Tuning a minibinder against a MerR family regulator

The target is a MerR family transcriptional regulator from Bacillaceae, and the sequence used here may be one domain of it.

Target sequence: MFCRTVTFDCILSKLYNSNTIYLKWGGLSLGIEYRIGELAEIAQVSKRTIDYYTKLGLLEAKRSESNYRYYSTEAIETLRFIEHCKKMRISLEEIKDLLQTNYNQKNCVFEQIQQISNQMIELEAKLAQLVPVISDMNDCDKNALVDSLSHHTFPLFETLKHFVK

The binder is a helical minibinder of 73 residues.

Starting design: SESEETKKKKKEIEKLLKKGEKKLAKKKGPKGKFEKAILRFFAAMFAVFDDLAKNNPDIFERFYKILAEFIDN

Co-folded model of the target and the binder:
Amino acid sequence: MFCRTVTFDCILSKLYNSNTIYLKWGGLSLGIEYRIGELAEIAQVSKRTIDYYTKLGLLEAKRSESNYRYYSTEAIETLRFIEHCKKMRISLEEIKDLLQTNYNQKNCVFEQIQQISNQMIELEAKLAQLVPVISDMNDCDKNALVDSLSHHTFPLFETLKHFVK
Amino acid sequence: SESEETKKKKKEIEKLLKKGEKKLAKKKGPKGKFEKAILRFFAAMFAVFDDLAKNNPDIFERFYKILAEFIDN
């Protein structure tokens, strides 16, 4: 079976499914705060699970002046990361180590920037390999690919434009 | 077939990419390499959209605005 878009769609799907790791590095807090019920709805995780992860130290809860417990937007990405790891049967102790490693690497901006540069170069090379395959696609398949590419690439463009400023 | 407006926008994008190449050509070090990698990525994505989205002028309008912010700011 030949999949005419396997390598490109596979890469985009893996990047999208790993979006938690990407957004954690480049996802700055937007000042938006969530109560546990709002976080549970957005992350599609029970309140009990969020409370459990908070008690284990995997999530950081904050207290408002009115003594409400709340979570930052970063908690959404952390929850998605934890749930992905659990699907891969990674233990909670190992997940905690992975989160700590990502936190420490957050302080090494140049290493993260260099890693992103290498990933863009790799993506450019894969896109160039796809040109002959894309040339042979019908308009319906091309339109589907354009929709997928636009959905994934324009948020990246918006982020990348800020690195010069 | 492509509209006249879309053809003009693509030429504007090509001019911006050339301007960026000249602007970044003098830069050295890790920051310069990263900025060049970003510009190369924009150029690669333009080539992909040019091939795939010939009848979608909104994509080129959005792309131009973002690229202009990267190059001119």

The site is a largely hydrophobic surface formed by target helices. It includes Met120, Leu127, Phe154, Phe157 and Leu160, along with the charged Glu124 and Lys161, and the binder meets it with its second and third helices. All the complexes described here are computed models, and the binding outcomes are predictions drawn from them, with nothing measured. Each variant alters the current lead, the best design so far, and is compared with it.

What does Met45Tyr do to the starting design? The binder's Met45, in its second helix, rests against the target's Thr153 and Phe157. With tyrosine there, predicted binding is reduced, and the change is dropped. The variant has no reliably modeled pose, so its contacts are unknown. A rigid ring with a polar hydroxyl may fit this spot less well than flexible, nonpolar methionine.

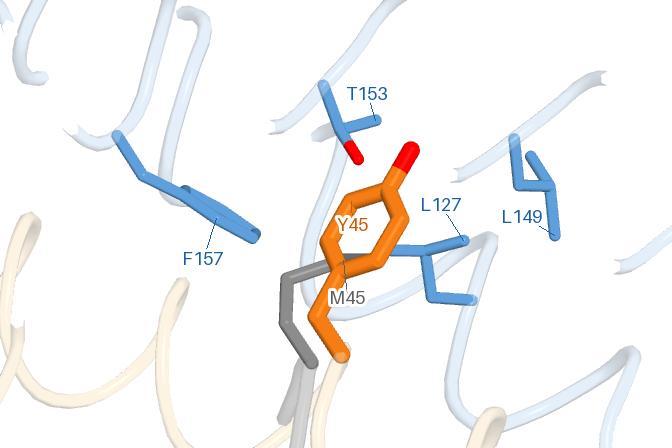
Met45Tyr, with the old side chain in gray, the new one in orange, and target residues Leu127, Leu149, Thr153 and Phe157 in blue. These views use one predicted model apiece and draw its polar contacts as dashes; the description keeps to bonds found in a majority of the models.

How does Ile59Thr fare? In the binder's third helix, Ile59 touches the target's Phe154. The change is predicted to weaken binding, so isoleucine stays. The binder's placement becomes uncertain, but threonine is smaller and more polar, and probably makes a poorer partner for an aromatic ring.

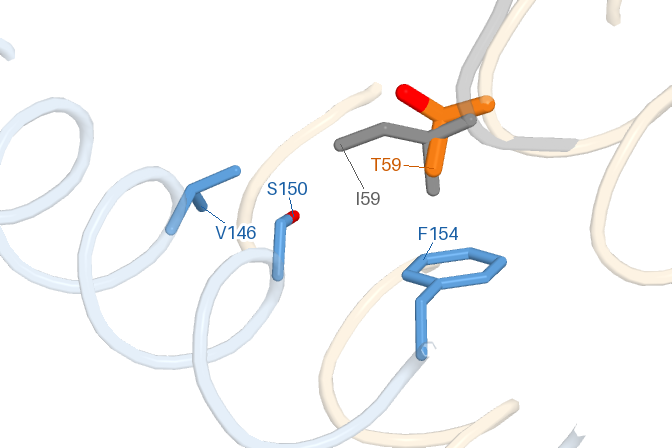
Ile59Thr laid onto the earlier design's pose, with target residues Val146, Ser150 and Phe154.

What follows from Leu52Gln? The binder's Leu52, at the end of the second helix, lies among the target's Ile134, Lys142 and Val146. This variant scores far below the current lead and is set aside. No dependable pose emerges. Glutamine is close to leucine in size, so the likely cost is putting an amide that needs hydrogen bonds on a greasy patch.

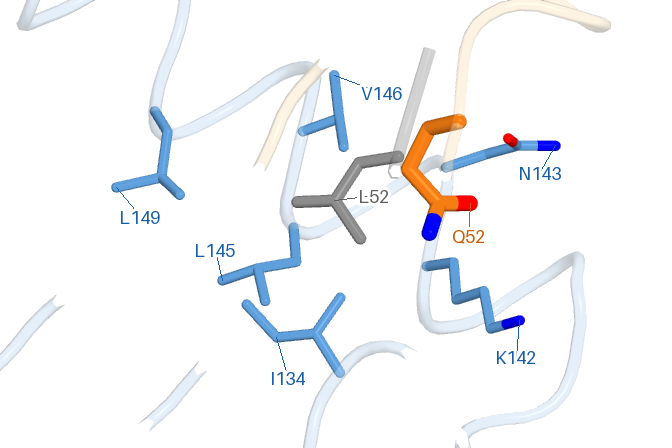
Leu52Gln among target residues including Ile134, Lys142, Leu145 and Val146.

What is the effect of adding a hydroxyl through Phe34Tyr? Early in the second helix, the binder's Phe34 contacts the target's Ile113, Ile116, Met120 and Phe163. The change is predicted to be damaging and is not kept. The modeled arrangement is too doubtful to read, though such nonpolar neighbors would presumably offer a hydroxyl little in return for the water it gives up.

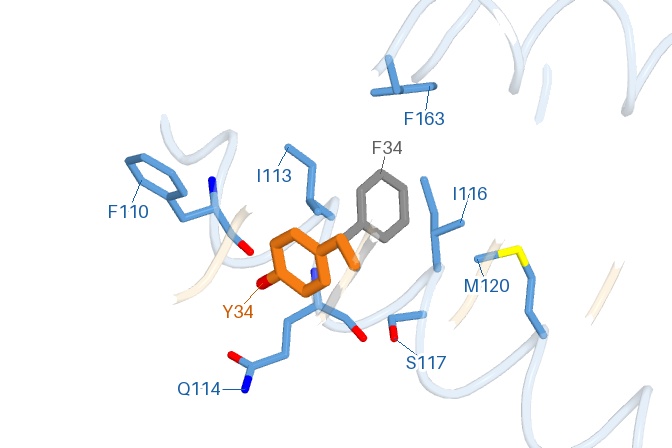
Phe34Tyr laid onto the earlier design's pose, near target residues Ile113, Ile116, Met120 and Phe163.

And Phe41Asn? From the middle of the second helix, the binder's Phe41 reaches the target's Met120, Leu123, Leu156, Phe157 and Leu160. Predicted binding is reduced, and phenylalanine remains. The variant cannot be placed with confidence. A short polar side chain seems unlikely to bridge these two hydrophobic stretches of the target as the ring does.

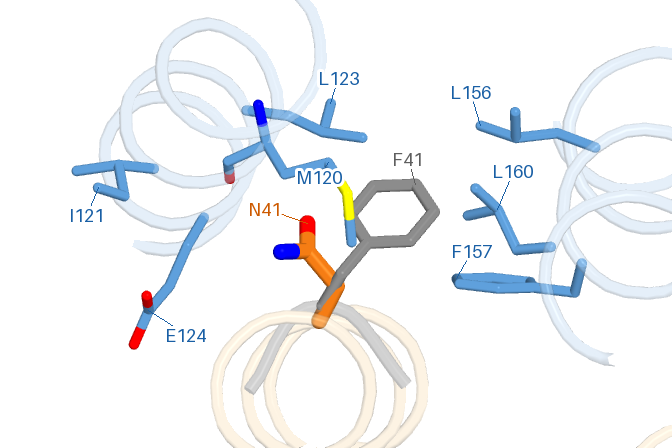
Phe41Asn with target residues including Met120, Leu123, Leu156, Phe157 and Leu160.

How does the third helix respond to Phe63Tyr? The binder's Phe63 sits against two target rings, Phe154 and Phe157. The variant scores below the current lead, which is still the starting design. With no trustworthy pose, one can only infer that a hydroxyl is awkward to accommodate in this aromatic cluster.

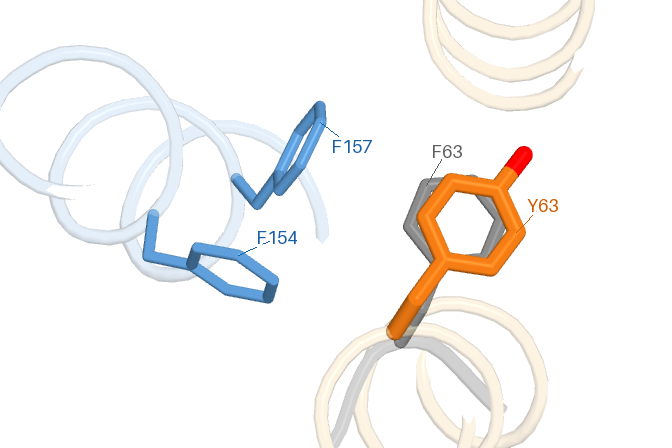
Phe63Tyr beside the target's Phe154 and Phe157.

What comes of lengthening an acidic side chain with Asp51Glu? The binder's Asp51, late in the second helix, only grazes the target's Ser135. Predicted binding is improved, and this variant becomes the current lead. Glu51 lies against the target's Val131, Ile134 and Ser135, while the binder's Phe41 and Ala44 both gain contact with the target's Leu127. The extra methylene probably supplies reach and some nonpolar surface while preserving the charge.

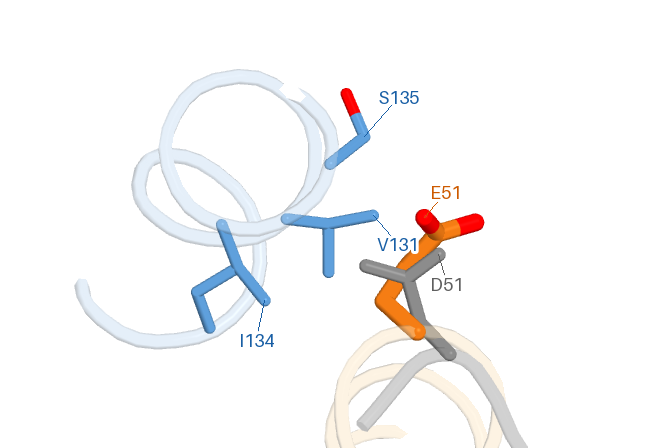
Asp51Glu with target residues Val131, Ile134 and Ser135.

What happens when Arg62Met removes a charge? The binder's Arg62, in the third helix, leans on the target's Phe154. The change is predicted to weaken binding and is discarded. Met62 still touches that ring, but the binder's terminal Asn73 loses contact with the target's Lys165. The local contacts do not explain the result.

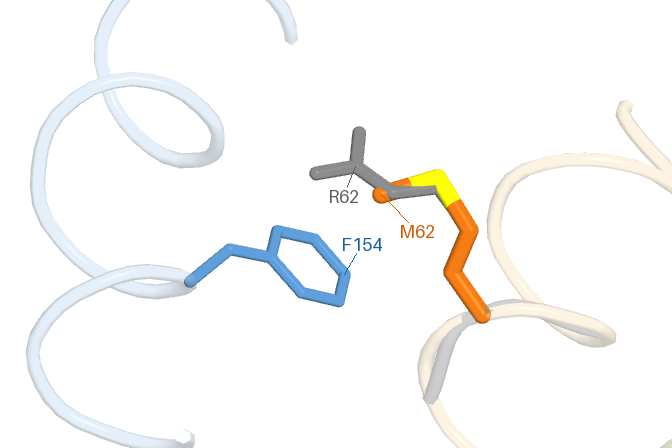
Arg62Met beside the target's Phe154, with the old binder laid onto the new pose.

What about a ring at the same position, Arg62Phe? The arginine's partner is again the target's Phe154. This variant scores below the current lead, so arginine stays. Phe62 touches the target's Phe154, Phe157 and Glu158, and the binder's Phe42 and Phe49 pick up the target's Leu160 and Leu149, respectively. However, the binder's Phe34, Phe49 and Glu51 lose the target's Ile116, Phe157 and Ser135, in that order. The local gain may be outweighed by shifts elsewhere, or arginine's charge may matter, since both replacements remove it.

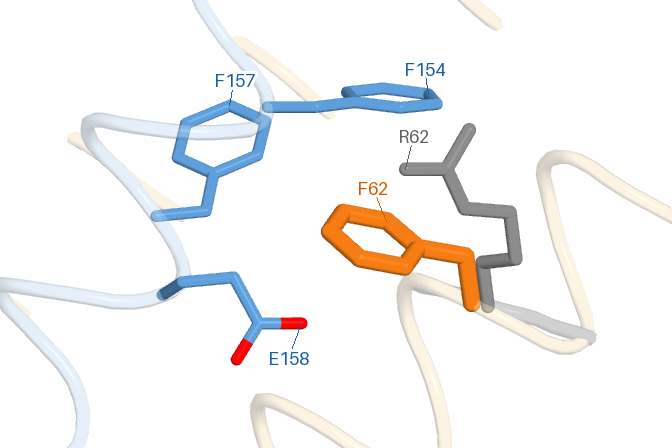
Arg62Phe with target residues Phe154, Phe157 and Glu158.

Where does Ala44Tyr leave the design? The binder's Ala44, in the second helix, touches the target's Glu124 and Leu127. Predicted binding is sharply reduced, and the change is rejected. No reliable complex is obtained. Alanine probably sits where the helices approach closely, leaving too little room for a ring.

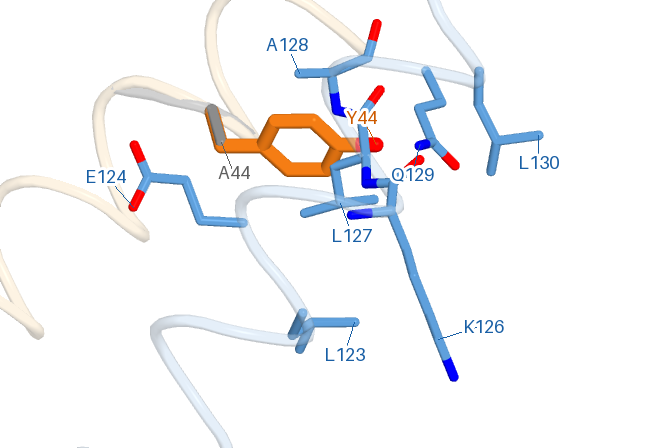
Ala44Tyr laid onto the earlier design's pose, near target residues Leu123, Glu124, Leu127 and Ala128.

How does Phe41Ile compare? In the current lead, the binder's Phe41 contacts the target's Met120, Leu123, Leu127, Leu156, Phe157 and Leu160. Isoleucine is predicted to be damaging and is not adopted. Ile41 reaches only the target's Met120, Leu123 and Glu124. Some new contacts form elsewhere, but the binder's Phe34 leaves the target's Ile113 and Ile116, and its Pro30 leaves the target's Phe110. Taken with the asparagine variant, this suggests that position 41 needs the ring's reach as well as its hydrophobicity.

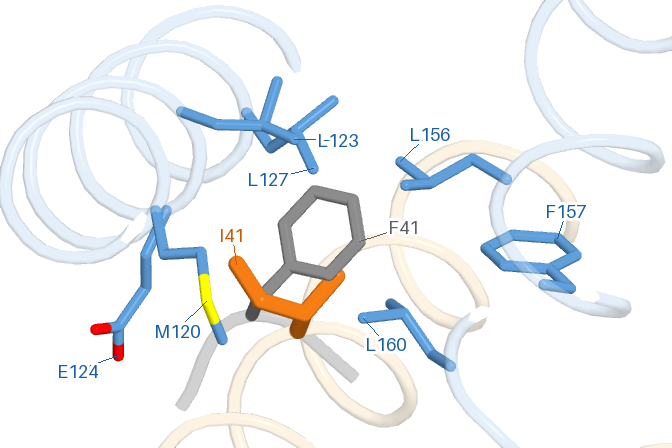
Phe41Ile among target residues including Met120, Leu123, Glu124, Leu127 and Phe157.

What does Ala44Asn bring? The binder's alanine presents just a methyl group to the target's Glu124 and Leu127. The variant scores below the current lead, and alanine is retained. Of those two partners, Asn44 keeps only Leu127. The binder's Ala53 gains the target's Val146, while its Pro30 loses the target's Phe110. Crowding would fit both changes at position 44, with the bulkier tyrosine costing more.

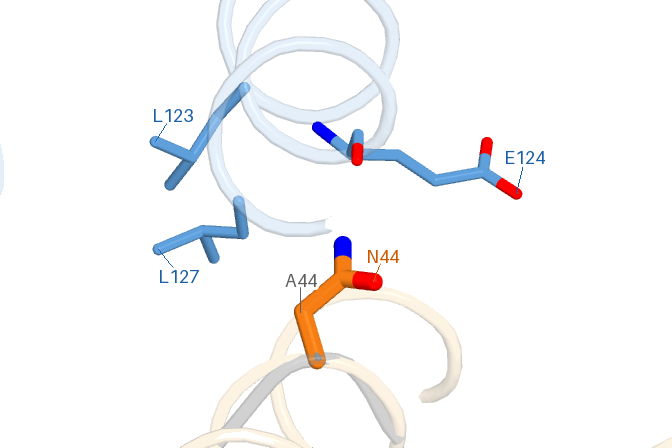
Ala44Asn with target residues Leu123, Glu124 and Leu127, the old binder laid onto the new pose.

What is the result of Pro30His? At the start of the second helix, the binder's Pro30 rests on the target's Phe110. Predicted binding is essentially unchanged, and the current lead keeps its proline. His30 holds on to Phe110 and adds a hydrogen bond to the target's Gln114, while the binder's Met45 and Phe49 gain the target's Leu149. These additions bring no clear benefit, perhaps because the new hydrogen bond merely replaces one with water.

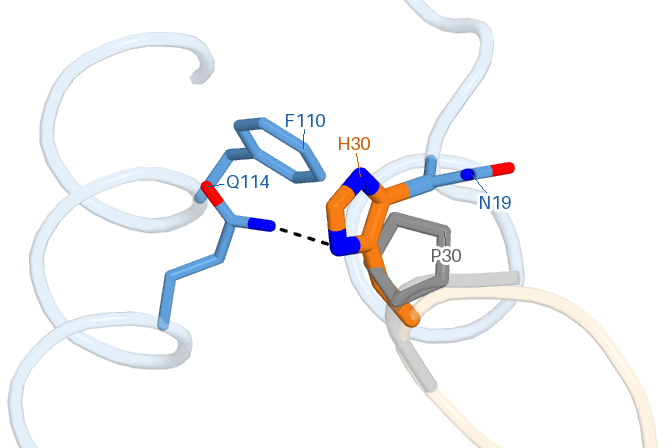
Pro30His with target residues Asn19, Phe110 and Gln114.

How does Lys33Tyr turn out? The binder's Lys33, one turn further along, has no consistent contact with the target. The change is predicted to strengthen binding and joins Asp51Glu in the current lead. Tyr33 lies against the target's Gln114, Ser117 and Ile121 and forms a hydrogen bond with Asn118. The binder's Ala37 also gains the target's Ile121, and its Met45 gains the target's Leu149. Tyrosine seems to suit this partly polar surface because it offers both a ring for packing and a hydroxyl for bonding.

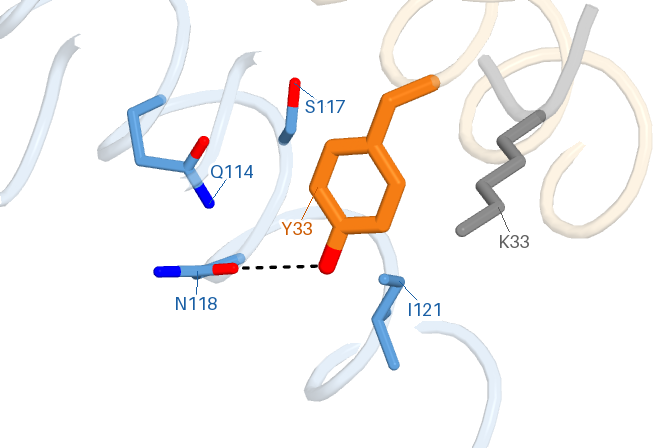
Lys33Tyr with target residues Gln114, Ser117, Asn118 and Ile121.

What happens with Met45Trp? The binder's Met45 now touches the target's Leu127, Leu149, Thr153 and Phe157. Predicted binding is reduced, so methionine stays. Trp45 has the same partners, but the binder's Tyr33 loses the target's Gln114, and its Phe41 loses the target's Leu127. The bulky ring may disturb the surrounding fit without finding any new partner of its own.

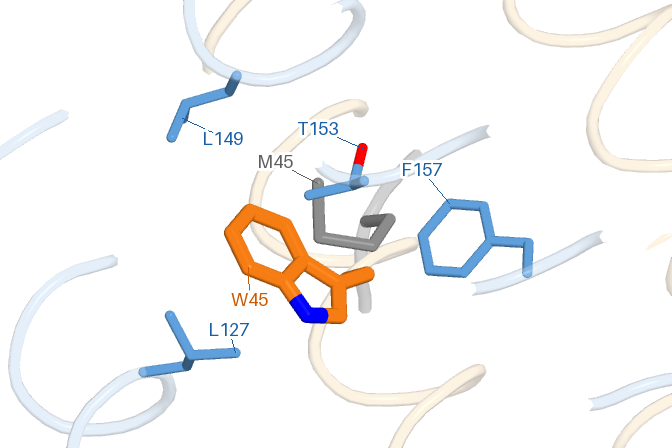
Met45Trp among target residues Leu127, Leu149, Thr153 and Phe157.

What if Arg40Gly removes a side chain altogether? The binder's Arg40, in the second helix, lies against the target's Glu124, with which it forms a salt bridge in the starting design. The change is predicted to be tolerated, scoring about level with the current lead, and is not carried forward. Gly40 scarcely reaches the glutamate. The pairing apparently adds little, as often happens when water competes for both charges.

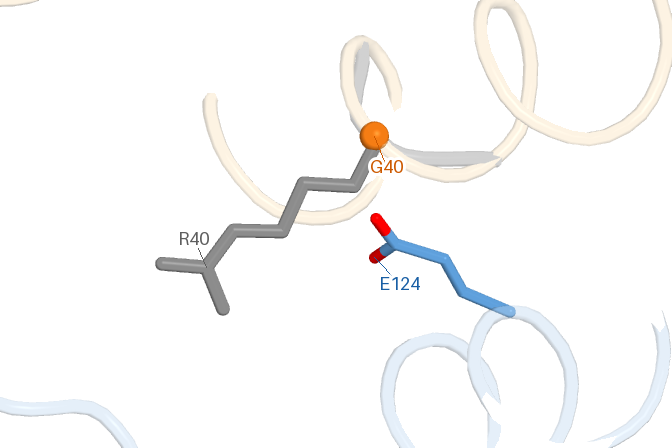
Arg40Gly beside the target's Glu124, with the old binder laid onto the new pose.

How does Met45Tyr behave with the binder's Glu51 and Tyr33 in place? The methionine's neighbors on the target are still Leu127, Leu149, Thr153 and Phe157. The variant scores far below the current lead and is dropped. This time the contacts can be read, and Tyr45 keeps all those neighbors. The binder's Ile59 gains the target's Val146, but its Phe41 loses the target's Leu127, as it does with tryptophan. A rigid ring probably fits poorly here, and burying a hydroxyl may add to the cost.

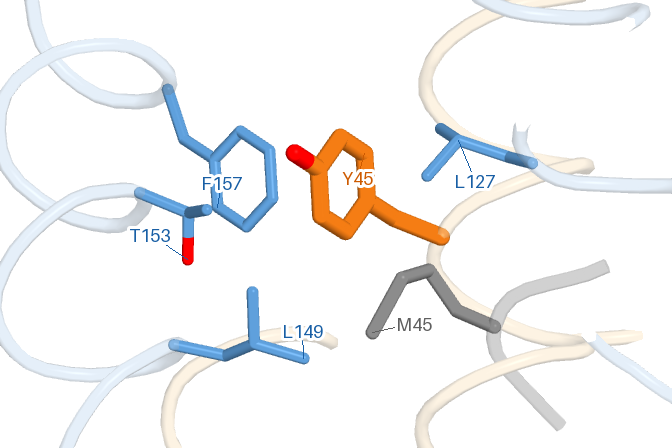
Met45Tyr among target residues Leu127, Leu149, Thr153 and Phe157.

What does Ile38Gly do? The binder's Ile38, in the second helix, contacts the target's Met120 and Leu160. The change is predicted to be advantageous and enters the current lead. Gly38 only brushes Met120, but the binder's Phe34 now packs against that target residue. The binder's Lys31 gains the target's Val164, and its Tyr33 gains the target's Ile90, while Tyr33 and Phe34 give up the target's Gln114 and Ser117, respectively. Removing bulk may let this end of the helix settle more favorably, despite glycine's usual cost to helix stability.

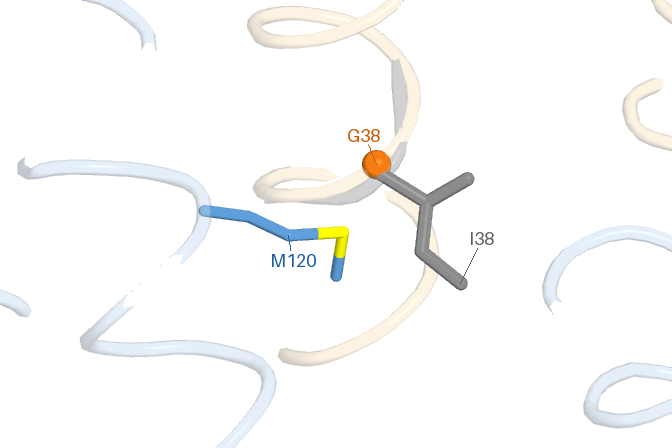
Ile38Gly beside the target's Met120, with the old binder laid onto the new pose.

How does Phe34Leu fare? The binder's Phe34 is now surrounded by the target's Ile113, Ile116, Met120, Leu160, Phe163 and Val164. Leucine is predicted to weaken binding greatly and is not kept. Leu34 retains only Ile113 and Phe163 from that set, adding contact and a backbone hydrogen bond with the target's Ser117. Despite some gains elsewhere, the binder's Ala37, Met45 and Val48 lose the target's Met120, Leu149 and Ile134, respectively. Together with the tyrosine variant, this points to a pocket that prefers a large, wholly nonpolar ring.

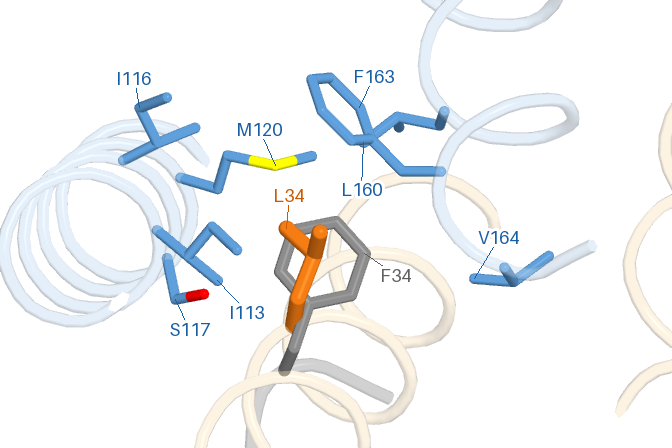
Phe34Leu among target residues including Ile113, Ile116, Ser117, Met120 and Phe163.

Which design comes out best overall? It is Lys33Tyr+Ile38Gly+Asp51Glu, whose predicted binding is greatly improved over the start and whose interface is modeled with confidence.

Final design: SESEETKKKKKEIEKLLKKGEKKLAKKKGPKGYFEKAGLRFFAAMFAVFDELAKNNPDIFERFYKILAEFIDN

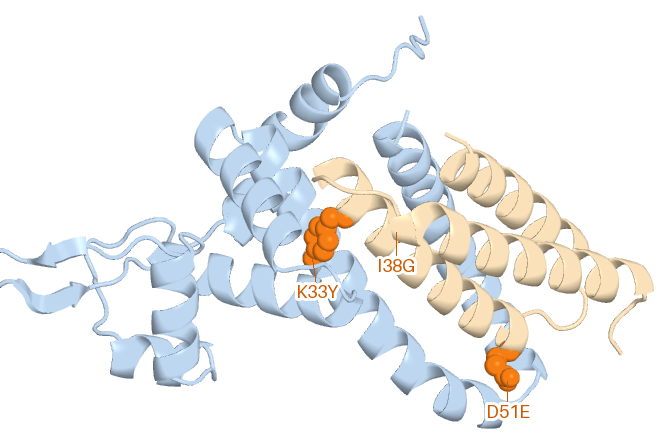
The whole final complex, with the target in pale blue, the binder in pale orange and the side chains that differ from the start as orange spheres.

What, then, does this target want from a binder? The predictions favor a hydrophobic face with closely matched shapes. On the binder's second helix, that means phenylalanine at 34 and 41, flexible methionine at 45, leucine at 52 and a small alanine at 44. On the third helix, they favor keeping Ile59, Arg62 and Phe63 against the target's Phe154.

Around that core, the predictions favor glycine over isoleucine at binder position 38, at least in the setting tried, and side chains that combine packing with hydrogen bonding at 33 and 51. In the final model, Tyr33 lies against the target's Phe81, Cys85, Met88, Ile90 and Ser117 and bonds to Asn118, while Glu51 touches the target's Ile134 and bonds to Ser135. Binder positions 30 and 40 look more permissive, though each is judged on a single change.

The predictions argue against adding polar groups to the hydrophobic face, shrinking the rings at 34 and 41, enlarging position 44, or putting a bulky ring at 45. They also favor judging a change across the whole interface, since a side chain can keep or gain partners while the design as a whole scores lower.